The target was a HutD family protein from Enterobacterales, possibly a single domain of it. Its binding site combined several strands with neighboring loops and presented a mix of aromatic, proline and polar residues.

Target sequence: MRTRFAYEQLPVSRWRNGGGETREIISYPPGEVQFAWRASIATISADGPFSPFPGIDRVITLLHGDSVVLESEHAQQRLTPLQPWAFPGEWAVEAKISGSCQDFNIMTRRDSWRSAVSIAQHVVSSEHGVAWVVAGTWQTASGEMLAVNQGIWWLDEPTQLAPQTPDAQLLFVALSRVE

Starting binder, a helical miniprotein of 66 residues: MITFEEAKERLEALLDFYKRTPVEDEEANRRFREAIEMVKAGDLTDDEKNQLLDLIYSIYKLKGYQ

Structure prediction before any mutation:
């Protein structure tokens, strides 16, 4: 299974405190409350909490904005654009911002899935994954073309993406089952 | 620390409350956080944990936070 998506097509959930919104890319398996893995893009408009997710490993990558500090009893982490940061979903995290920002999230159920997140400038491939175009143009080996603010996710269908422009940058999530 | 049955009853009531009340409520949120802490620290069977997590994730879906 392989599905292309664009930012403006993603369903939006506004946060109850009015401090942001979440755009869901995919929650696997579909229709299940307790997901095995989930990808999303969030906009943070005010200081506020993240949801703790027991049993989940998270990786967050800042896409836009230049100052986000994630605070918890375990860490105080300033996010740098396009530098993935991993943390356990159990942490009670508060975001502190100095302006609106946007981030990419991948969540995996710790006992069944793993993610590896990178910003790629060369060919990448995996059996399962999520990709989001940060800069330039990308193409899959099967010919699907992707531009900025577009992406693709795949499951049980080996997918390869190659840069098509010298400025290309891809947020690449390789997903694997825990064996 | 509250028991599994107390946590389940609380989460069921909170889910109904959040469905009817589309804004944040400080008291409800405090009680919700206490139930989450029980799951994080509690001595629960796999079935008990799964029951509480279904309720917790349903509440998260209503709240929308990442």
């Amino acid at each position: 299974m392989r599905t292309r998506f664009a930012y403006e097509q993603l369903p939006v959930s506004r946060w109850r405190n009015g401090g942001g919104e979440t755009r869901e890319i995919i929650s696997y398996p579909p229709g299940e409350v307790q997901f095995a893995w989930r990808a999303s893009i969030a906009t943070i408009s005010a200081d506020g909490p993240f949801s703790p997710f027991p049993g989940i490993d998270r990786v967050i990558t800042l896409l836009h904005g230049d100052s986000v500090v994630l605070e918890s009893e375990h860490a105080q982490q300033r996010l740098t654009p396009l530098q993935p940061w991993a943390f356990p979903g159990e942490w009670a995290v508060e975001a502190k911002i100095s302006g609106s920002c946007q981030d990419f999230n991948i969540m995996t159920r710790r006992d069944s899935w793993r993610s590896a997140v990178s910003i790629a400038q060369h060919v990448v491939s995996s059996e399962h994954g999520v990709a989001w175009v940060v800069a330039g143009t990308w193409q899959t080996a099967s010919g699907e073309m992707l531009a900025v603010n577009q992406g693709i996710w795949w499951l049980d269908e080996p997918t390869q993406l190659a840069p098509q422009t010298p400025d290309a940058q891809l947020l690449f999530v390789a997903l694997s089952r825990v064996e | 620390m509250i028991t599994f049955e107390e946590a389940k009853e609380r989460l069921e009531a909170l889910l109904d409350f959040y469905k009817r009340t589309p804004v944040e409520d400080e008291e409800a949120n405090r009680r919700f956080r206490e139930a989450i802490e029980m799951v994080k620290a509690g001595d629960l069977t796999d079935d008990e944990k799964n029951q509480l997590l279904d309720l917790i994730y349903s509440i998260y879906k209503l709240k929308g936070y990442q």

All structures and changes in binding described here were computed, and none was measured. Every edit was made in the binder, and each mutant was compared with the parent sequence, meaning the best design at that point.

In the starting model, the binder's third helix lay against target V33 to F35 and S51 to P54, while its second helix met target P52, P54 and E90. The loop after the first helix touched target R16 and N17, and the C-terminal tail reached target W15, F50, D103 and N105.

The first mutant combined Y60->A, K63->R and Y65->L and was predicted to bind much more tightly. In the third helix, Y60 had covered target S51, P52 and F53 and hydrogen-bonded to the P52 backbone, whereas alanine touched only F53. R63 kept the backbone hydrogen bond to target R16 but no longer packed against it. In the tail, L65 gave up a hydrogen bond to target N17, stayed against W15 and N17, and added P49 and S51. Smaller side chains may have let the helix end and tail settle better, although no edit could be credited alone. All three were carried forward.

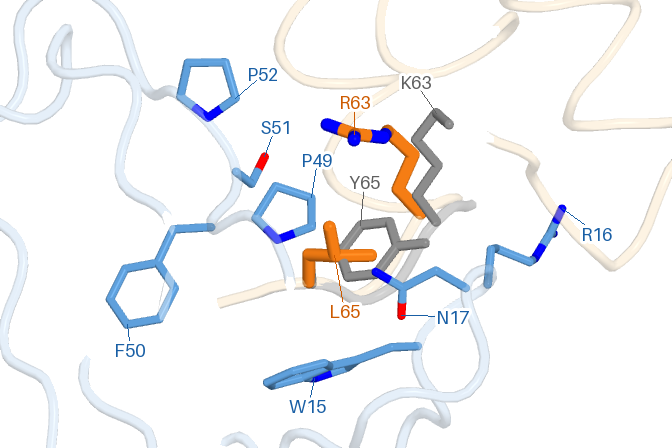
Y65->L and K63->R near target W15 to N17 and P49 to P52, with old side chains in gray, new ones in orange and target residues in blue. Dashes in these pictures mark polar contacts in a single prediction; some don't hold up in repeat predictions, and the text doesn't count them.

E24->D with D54->R was disfavored by the calculation. The shorter acid at loop position 24 kept its contacts with target R16 and N17. In the third helix, D54 had rested on target V33 and hydrogen-bonded to Q34, but arginine only grazed them, and binder N50 also lost its bond to Q34. The weakened polar contacts around that glutamine were the likelier cause.

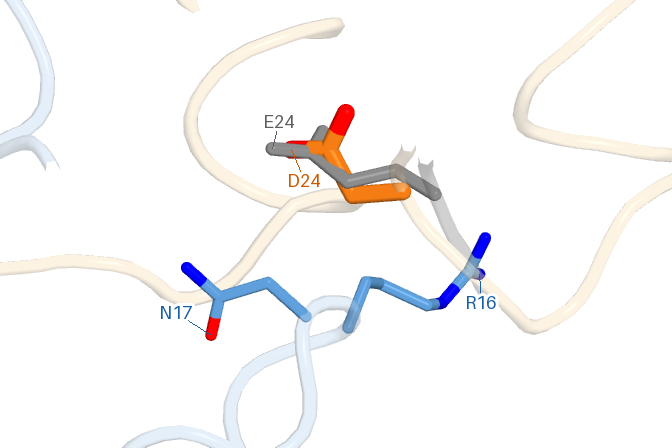
E24->D beside target R16 and N17.

The mutant carrying P22->G and Y57->Q was predicted to bind far more weakly. Loop position 22 remained at the margin of target R16. Y57, in the third helix, had lain against target V33, Q34, F35, F53 and I56 and hydrogen-bonded to the P54 backbone, and glutamine retained only the Q34 contact. Removing the ring from this largely hydrophobic patch probably explained the loss, though glycine may also have loosened the loop.

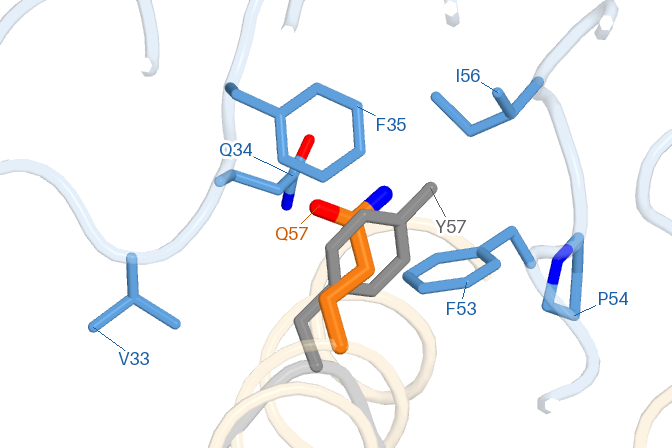
Y57->Q among target V33, Q34, F35, F53, P54 and I56.

Pairing Y18->L with Y57->W was predicted to be severely damaging. Position 18, in the first helix, kept its backbone hydrogen bond to target R16. Tryptophan preserved much of the packing at position 57 but lost target F53 and the bond to P54. This suggested that the patch suited tyrosine's shape and hydroxyl in particular, although a cost from Y18->L within the binder could not be excluded.

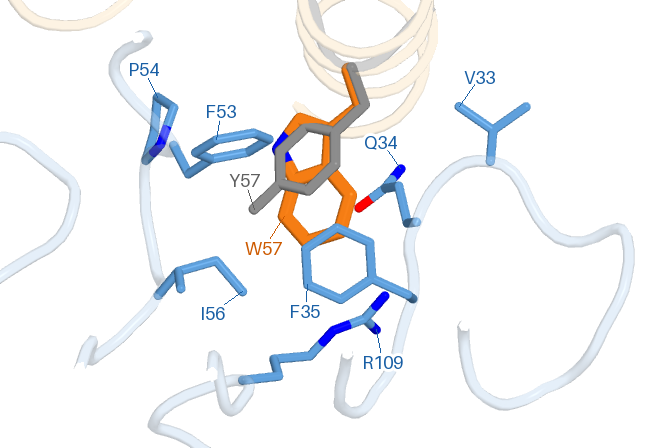
Y57->W with target V33 to F35, F53, P54, I56 and R109.

The calculation strongly disfavored the combination of E37->K, G42->A and K61->D. These positions lay in the second helix, the following loop and the third helix, respectively, and none had a stable target contact in the parent sequence. The mutant could not be placed reliably on the target, so contacts offered no explanation.

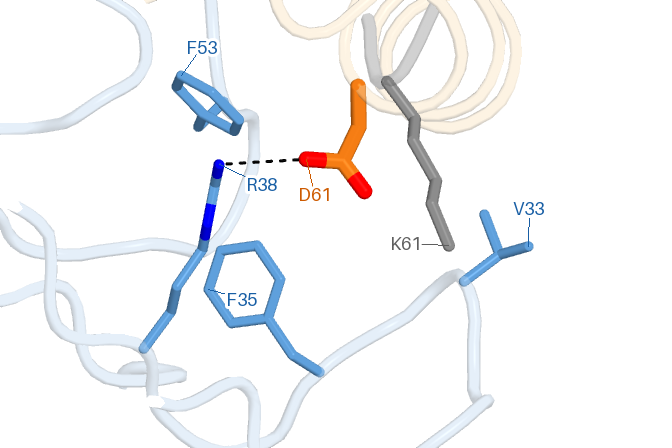
K61->D near target V33, F35, R38 and F53.

Weaker binding was predicted for P22->E with N29->I. Position 22 still only brushed target R16, and position 29, in the second helix, lost a marginal contact with target P49. Elsewhere, binder R33 left target A92, and binder L65 exchanged packing on target S51 for a backbone hydrogen bond. These small shifts did not clearly account for the result.

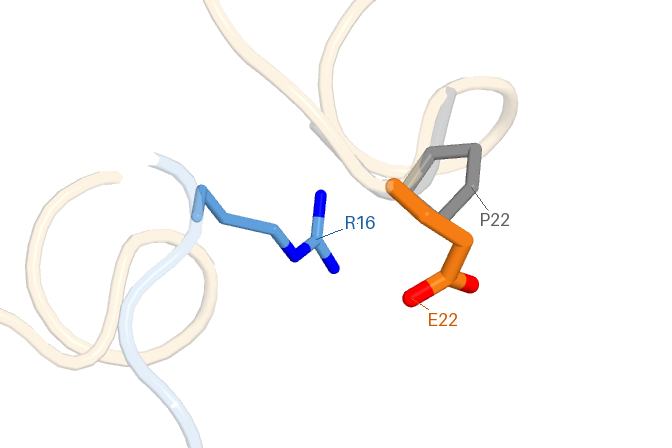
P22->E beside target R16.

R33->Y together with Y57->K was heavily disfavored by the calculation. In the parent sequence, R33 in the second helix touched target A92, and Y57 occupied the patch around target F35 and F53. No dependable bound arrangement emerged for the mutant. A flexible, charged lysine would plausibly suit that patch poorly, but the two edits could not be separated.

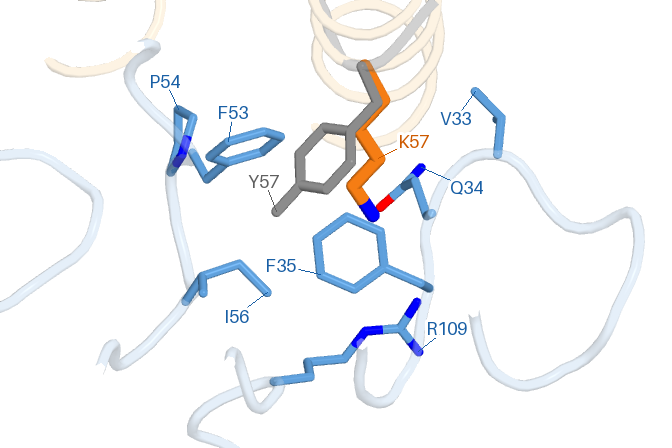
Y57->K, overlaid on the pose of the parent sequence, with target V33 to F35, F53, P54, I56 and R109.

With N29->M and Y57->L, predicted binding was much weaker. Methionine, like asparagine, only skimmed target P49. Leucine at position 57 contacted target Q34 alone, losing the aromatic neighbors and the hydrogen bond to P54. Hydrophobic character by itself therefore appeared insufficient to replace the tyrosine.

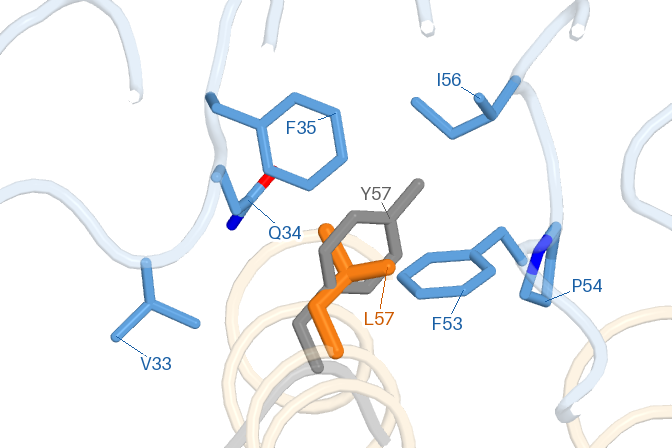
Y57->L among target V33 to F35, F53, P54 and I56.

The edits Y57->S and L65->F were predicted to be highly damaging. Serine reached only target V33 and Q34, and binder A60 also lost its contact with target F53. Phenylalanine in the tail added target R16 and F50 and a backbone hydrogen bond to S51. Any benefit from that broader contact was apparently outweighed by the loss of the tyrosine ring and its bond to target P54.

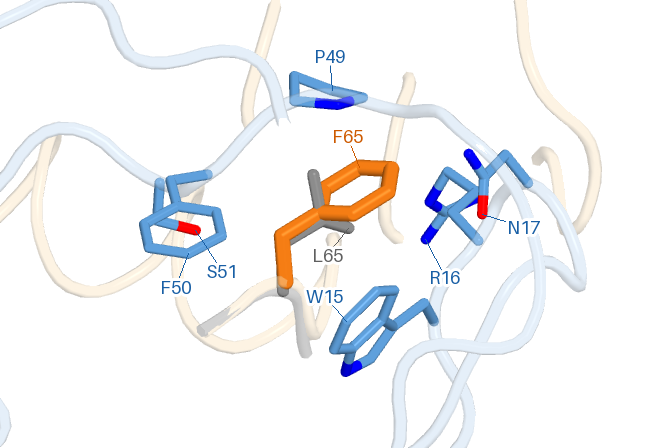
L65->F with target W15 to N17 and P49 to S51.

A mutant bearing T21->Q and F32->M was predicted to bind more weakly. Loop residue 21 traded its backbone hydrogen bond to target R16 for packing, and binder E24 lost its hold on the same arginine. In the second helix, methionine kept the contact that F32 had made with target P52. Either a disturbed loop or the loss of a flat ring against proline could have been responsible.

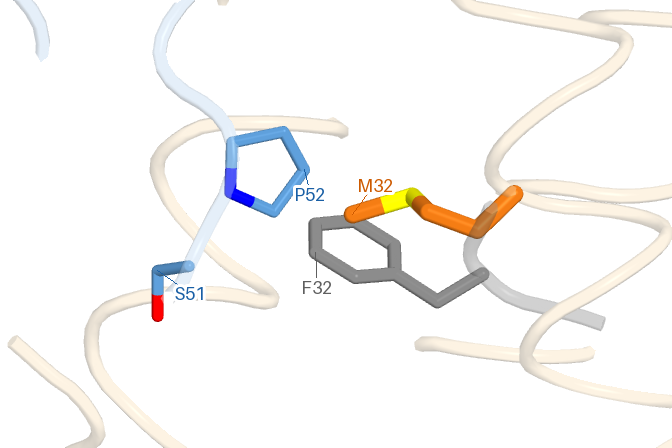
F32->M beside target S51 and P52.

T21->Q was next combined with E24->L and S58->L, and the calculation disfavored the result. This time both loop positions kept their backbone hydrogen bonds to target R16. L24 added target P49, and L58, in the third helix, made fuller contact with target V33, while binder L65 shifted from target S51 to F50. The contacts gave no clear reason for the decline, though removing an acid near target R16 may have carried an electrostatic cost.

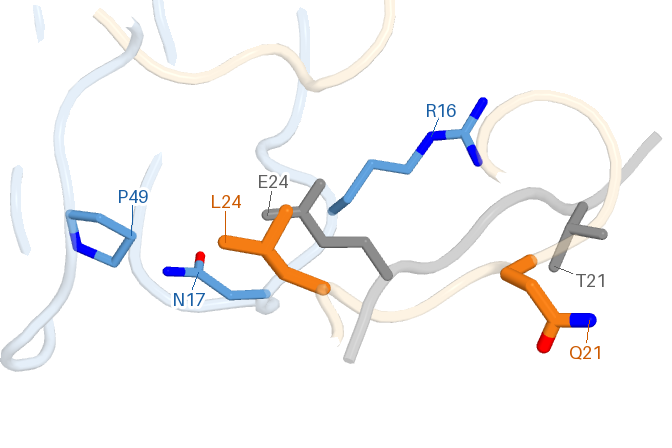
E24->L and T21->Q near target R16, N17 and P49.

T21->N with I36->V was predicted to be advantageous. N21 kept the backbone hydrogen bond to target R16, and V36, in the second helix, stayed against target P52. Binder K40 regained its contacts with target E90 and binder L65 gained target F50, while binder E24 lost its backbone bond to target R16 and binder R33 left target A92. The smaller valine may have let the helix reseat, or asparagine may have suited the loop's turn. Both edits entered the parent sequence.

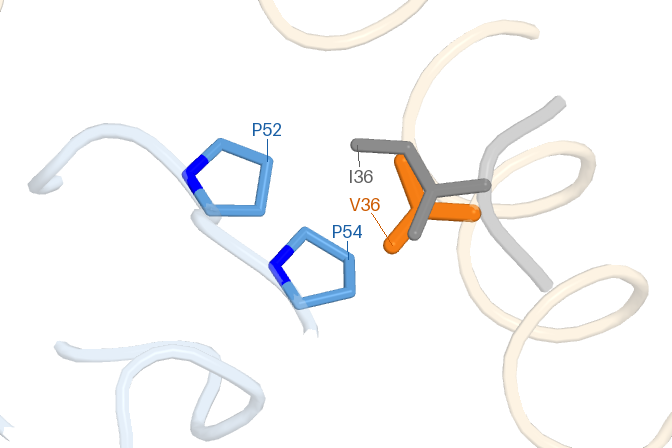
I36->V beside target P52 and P54.

Far weaker binding was predicted when R63->H, L65->M and Q66->L were introduced together. The terminal Q66 had packed against target W15, A42 and F50, with backbone hydrogen bonds to S51 and R58 and further bonds to D103 and N105. Leucine, whose side chain cannot hydrogen-bond, made only glancing contacts. H63 left target R16 for P49 and S51, and M65 lost its bond to target S51 while remaining on W15, P49 and F50. The tail seemed to have lost its polar anchoring, to which all three edits may have contributed.

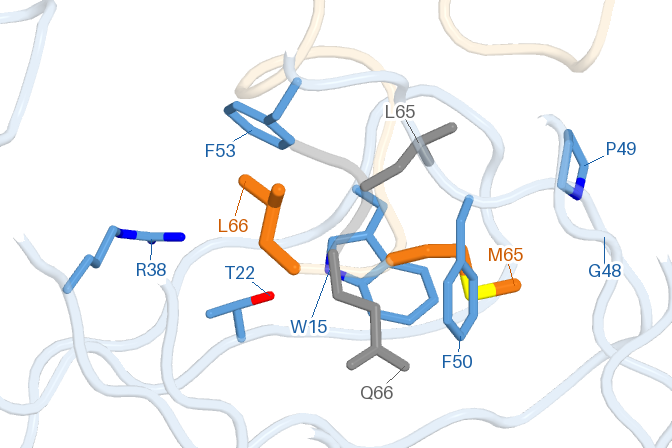
Q66->L and L65->M with target W15, T22, R38, G48 to F50 and F53.

L53->T and D54->Q were predicted to be tolerated, leaving computed binding essentially unchanged. In the third helix, position 53 moved from target P54 to Q34. Q54 preserved the hydrogen bond to target Q34 and packed against V33 and Q34, suggesting that this bond did not require a negative charge. The parent sequence was retained.

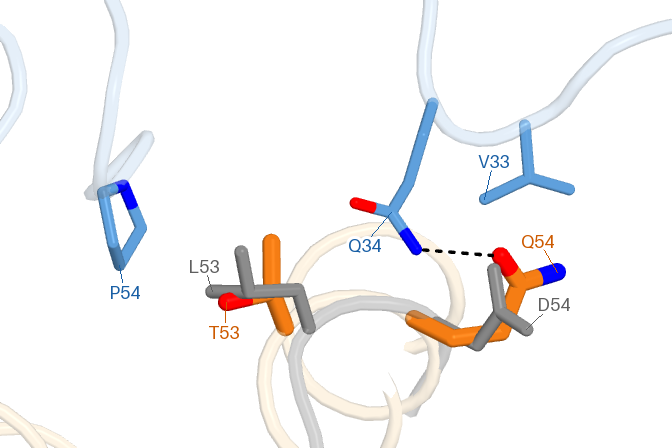
D54->Q and L53->T near target V33, Q34 and P54.

The set N21->I, L53->M and L65->F was predicted to be damaging. I21 kept the backbone bond to target R16, and M53 stayed on target P54. F65 added target R16 and N17 but no longer packed against S51, and binder L62 lost its backbone bond to R16. The larger ring may have crowded that target loop, although the other edits could also have mattered.

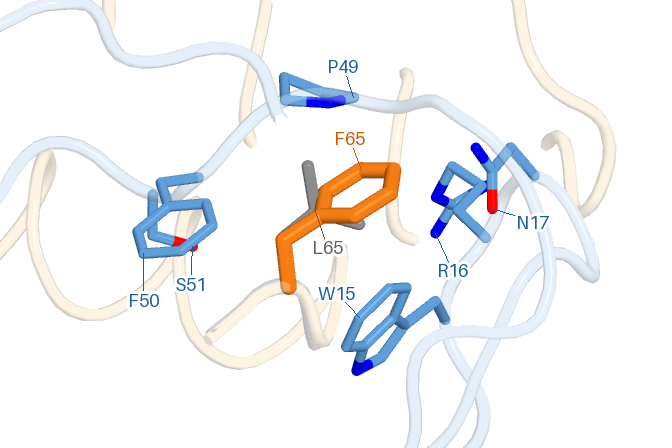
L65->F among target W15, R16, N17, P49, F50 and S51.

The calculation favored K40->V with K61->D. In the second helix, valine gave up lysine's hydrogen bond to the backbone of target E90 but still touched that residue and added nonpolar contact with target P54. D61 formed a salt bridge with target R38, where lysine had offered a like charge and no lasting contact. Either change could have helped. K61->D had also appeared in a strongly disfavored mutant, so its companion edits or the surrounding sequence evidently mattered. Both edits were carried forward.

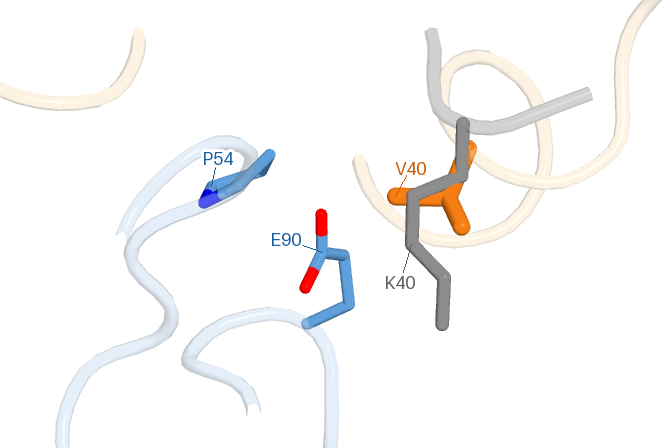
K40->V beside target P54 and E90.

The tail mutant with L65->S and Q66->M was predicted to bind more weakly. Serine hydrogen-bonded to target S51 but gave up leucine's packing on W15, N17, P49 and F50. Methionine found hydrophobic neighbors in target I44 and I60 but lost the bonds to S51, D103 and N105. The tail thus appeared better served by a nonpolar residue followed by a polar one than by the reverse.

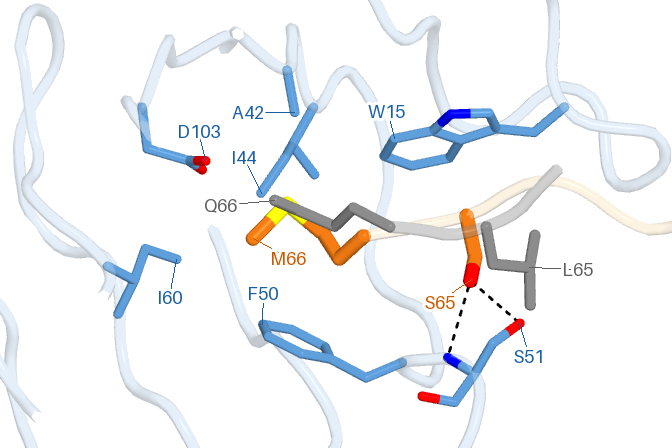
Q66->M and L65->S with target W15, A42, I44, F50, S51, I60 and D103.

Combining the reversion A60->Y with Q66->E was strongly disfavored by the calculation. Tyrosine recovered its original contacts with target S51 to F53, but binder F32 lost target P52 and binder Y57 lost target I56. Glutamate made a salt bridge with target R38 and a hydrogen bond to S40 in place of the bonds to D103 and N105. Its side chain lacks glutamine's donor group and might have been repelled by target D103, while tyrosine may have displaced neighboring contacts.

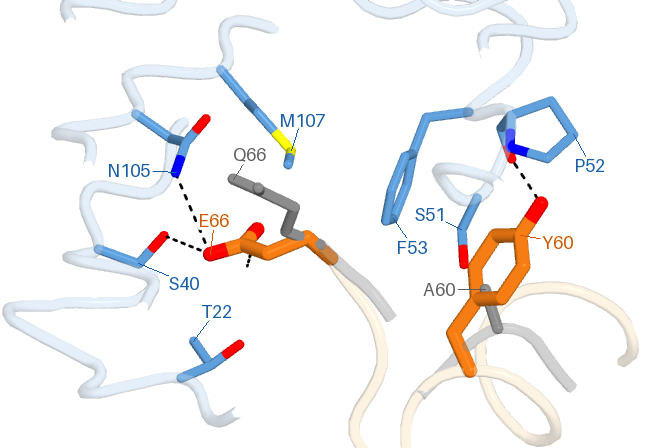
Q66->E and A60->Y with target T22, S40, S51 to F53, N105 and M107.

The best design overall carried T21->N, I36->V, K40->V, Y60->A, K61->D, K63->R and Y65->L. It was predicted to bind much more tightly than the starting binder, and its interface was modelled with confidence.

Final sequence: MITFEEAKERLEALLDFYKRNPVEDEEANRRFREAVEMVVAGDLTDDEKNQLLDLIYSIADLRGLQ

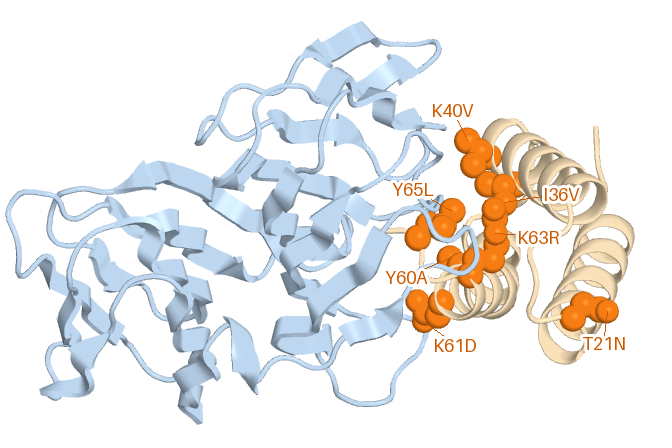
The whole final complex, with the target in pale blue, the binder in pale orange and side chains that differ from the start as orange spheres.

Taken together, the predictions favored a binder with two anchors, an inference drawn from edits that always came in groups. One was tyrosine at position 57, with its ring against target V33 to F35, F53 and I56 and a hydrogen bond to the P54 backbone. The other was glutamine at position 66, a neutral amide lying by target W15 and F50 and bonding to D103 and N105.

Around these, the favored binder had leucine at 65 against target W15 and P49 to S51, a small residue at 60, an acid at 61 facing target R38, and a hydrogen-bonding partner for target Q34 at 54. Nonpolar binder residues F32, V36 and V40 covered target P52 and P54, while the binder backbone at 18, 21, 62 and 63 held target R16, with asparagine at 21 and glutamate at 24 in the adjoining loop. The calculation disfavored mutants that replaced either anchor, even with the similar tryptophan or glutamate, as well as those placing phenylalanine or serine at 65, tyrosine at 60, arginine at 54, or glutamine or isoleucine at 21.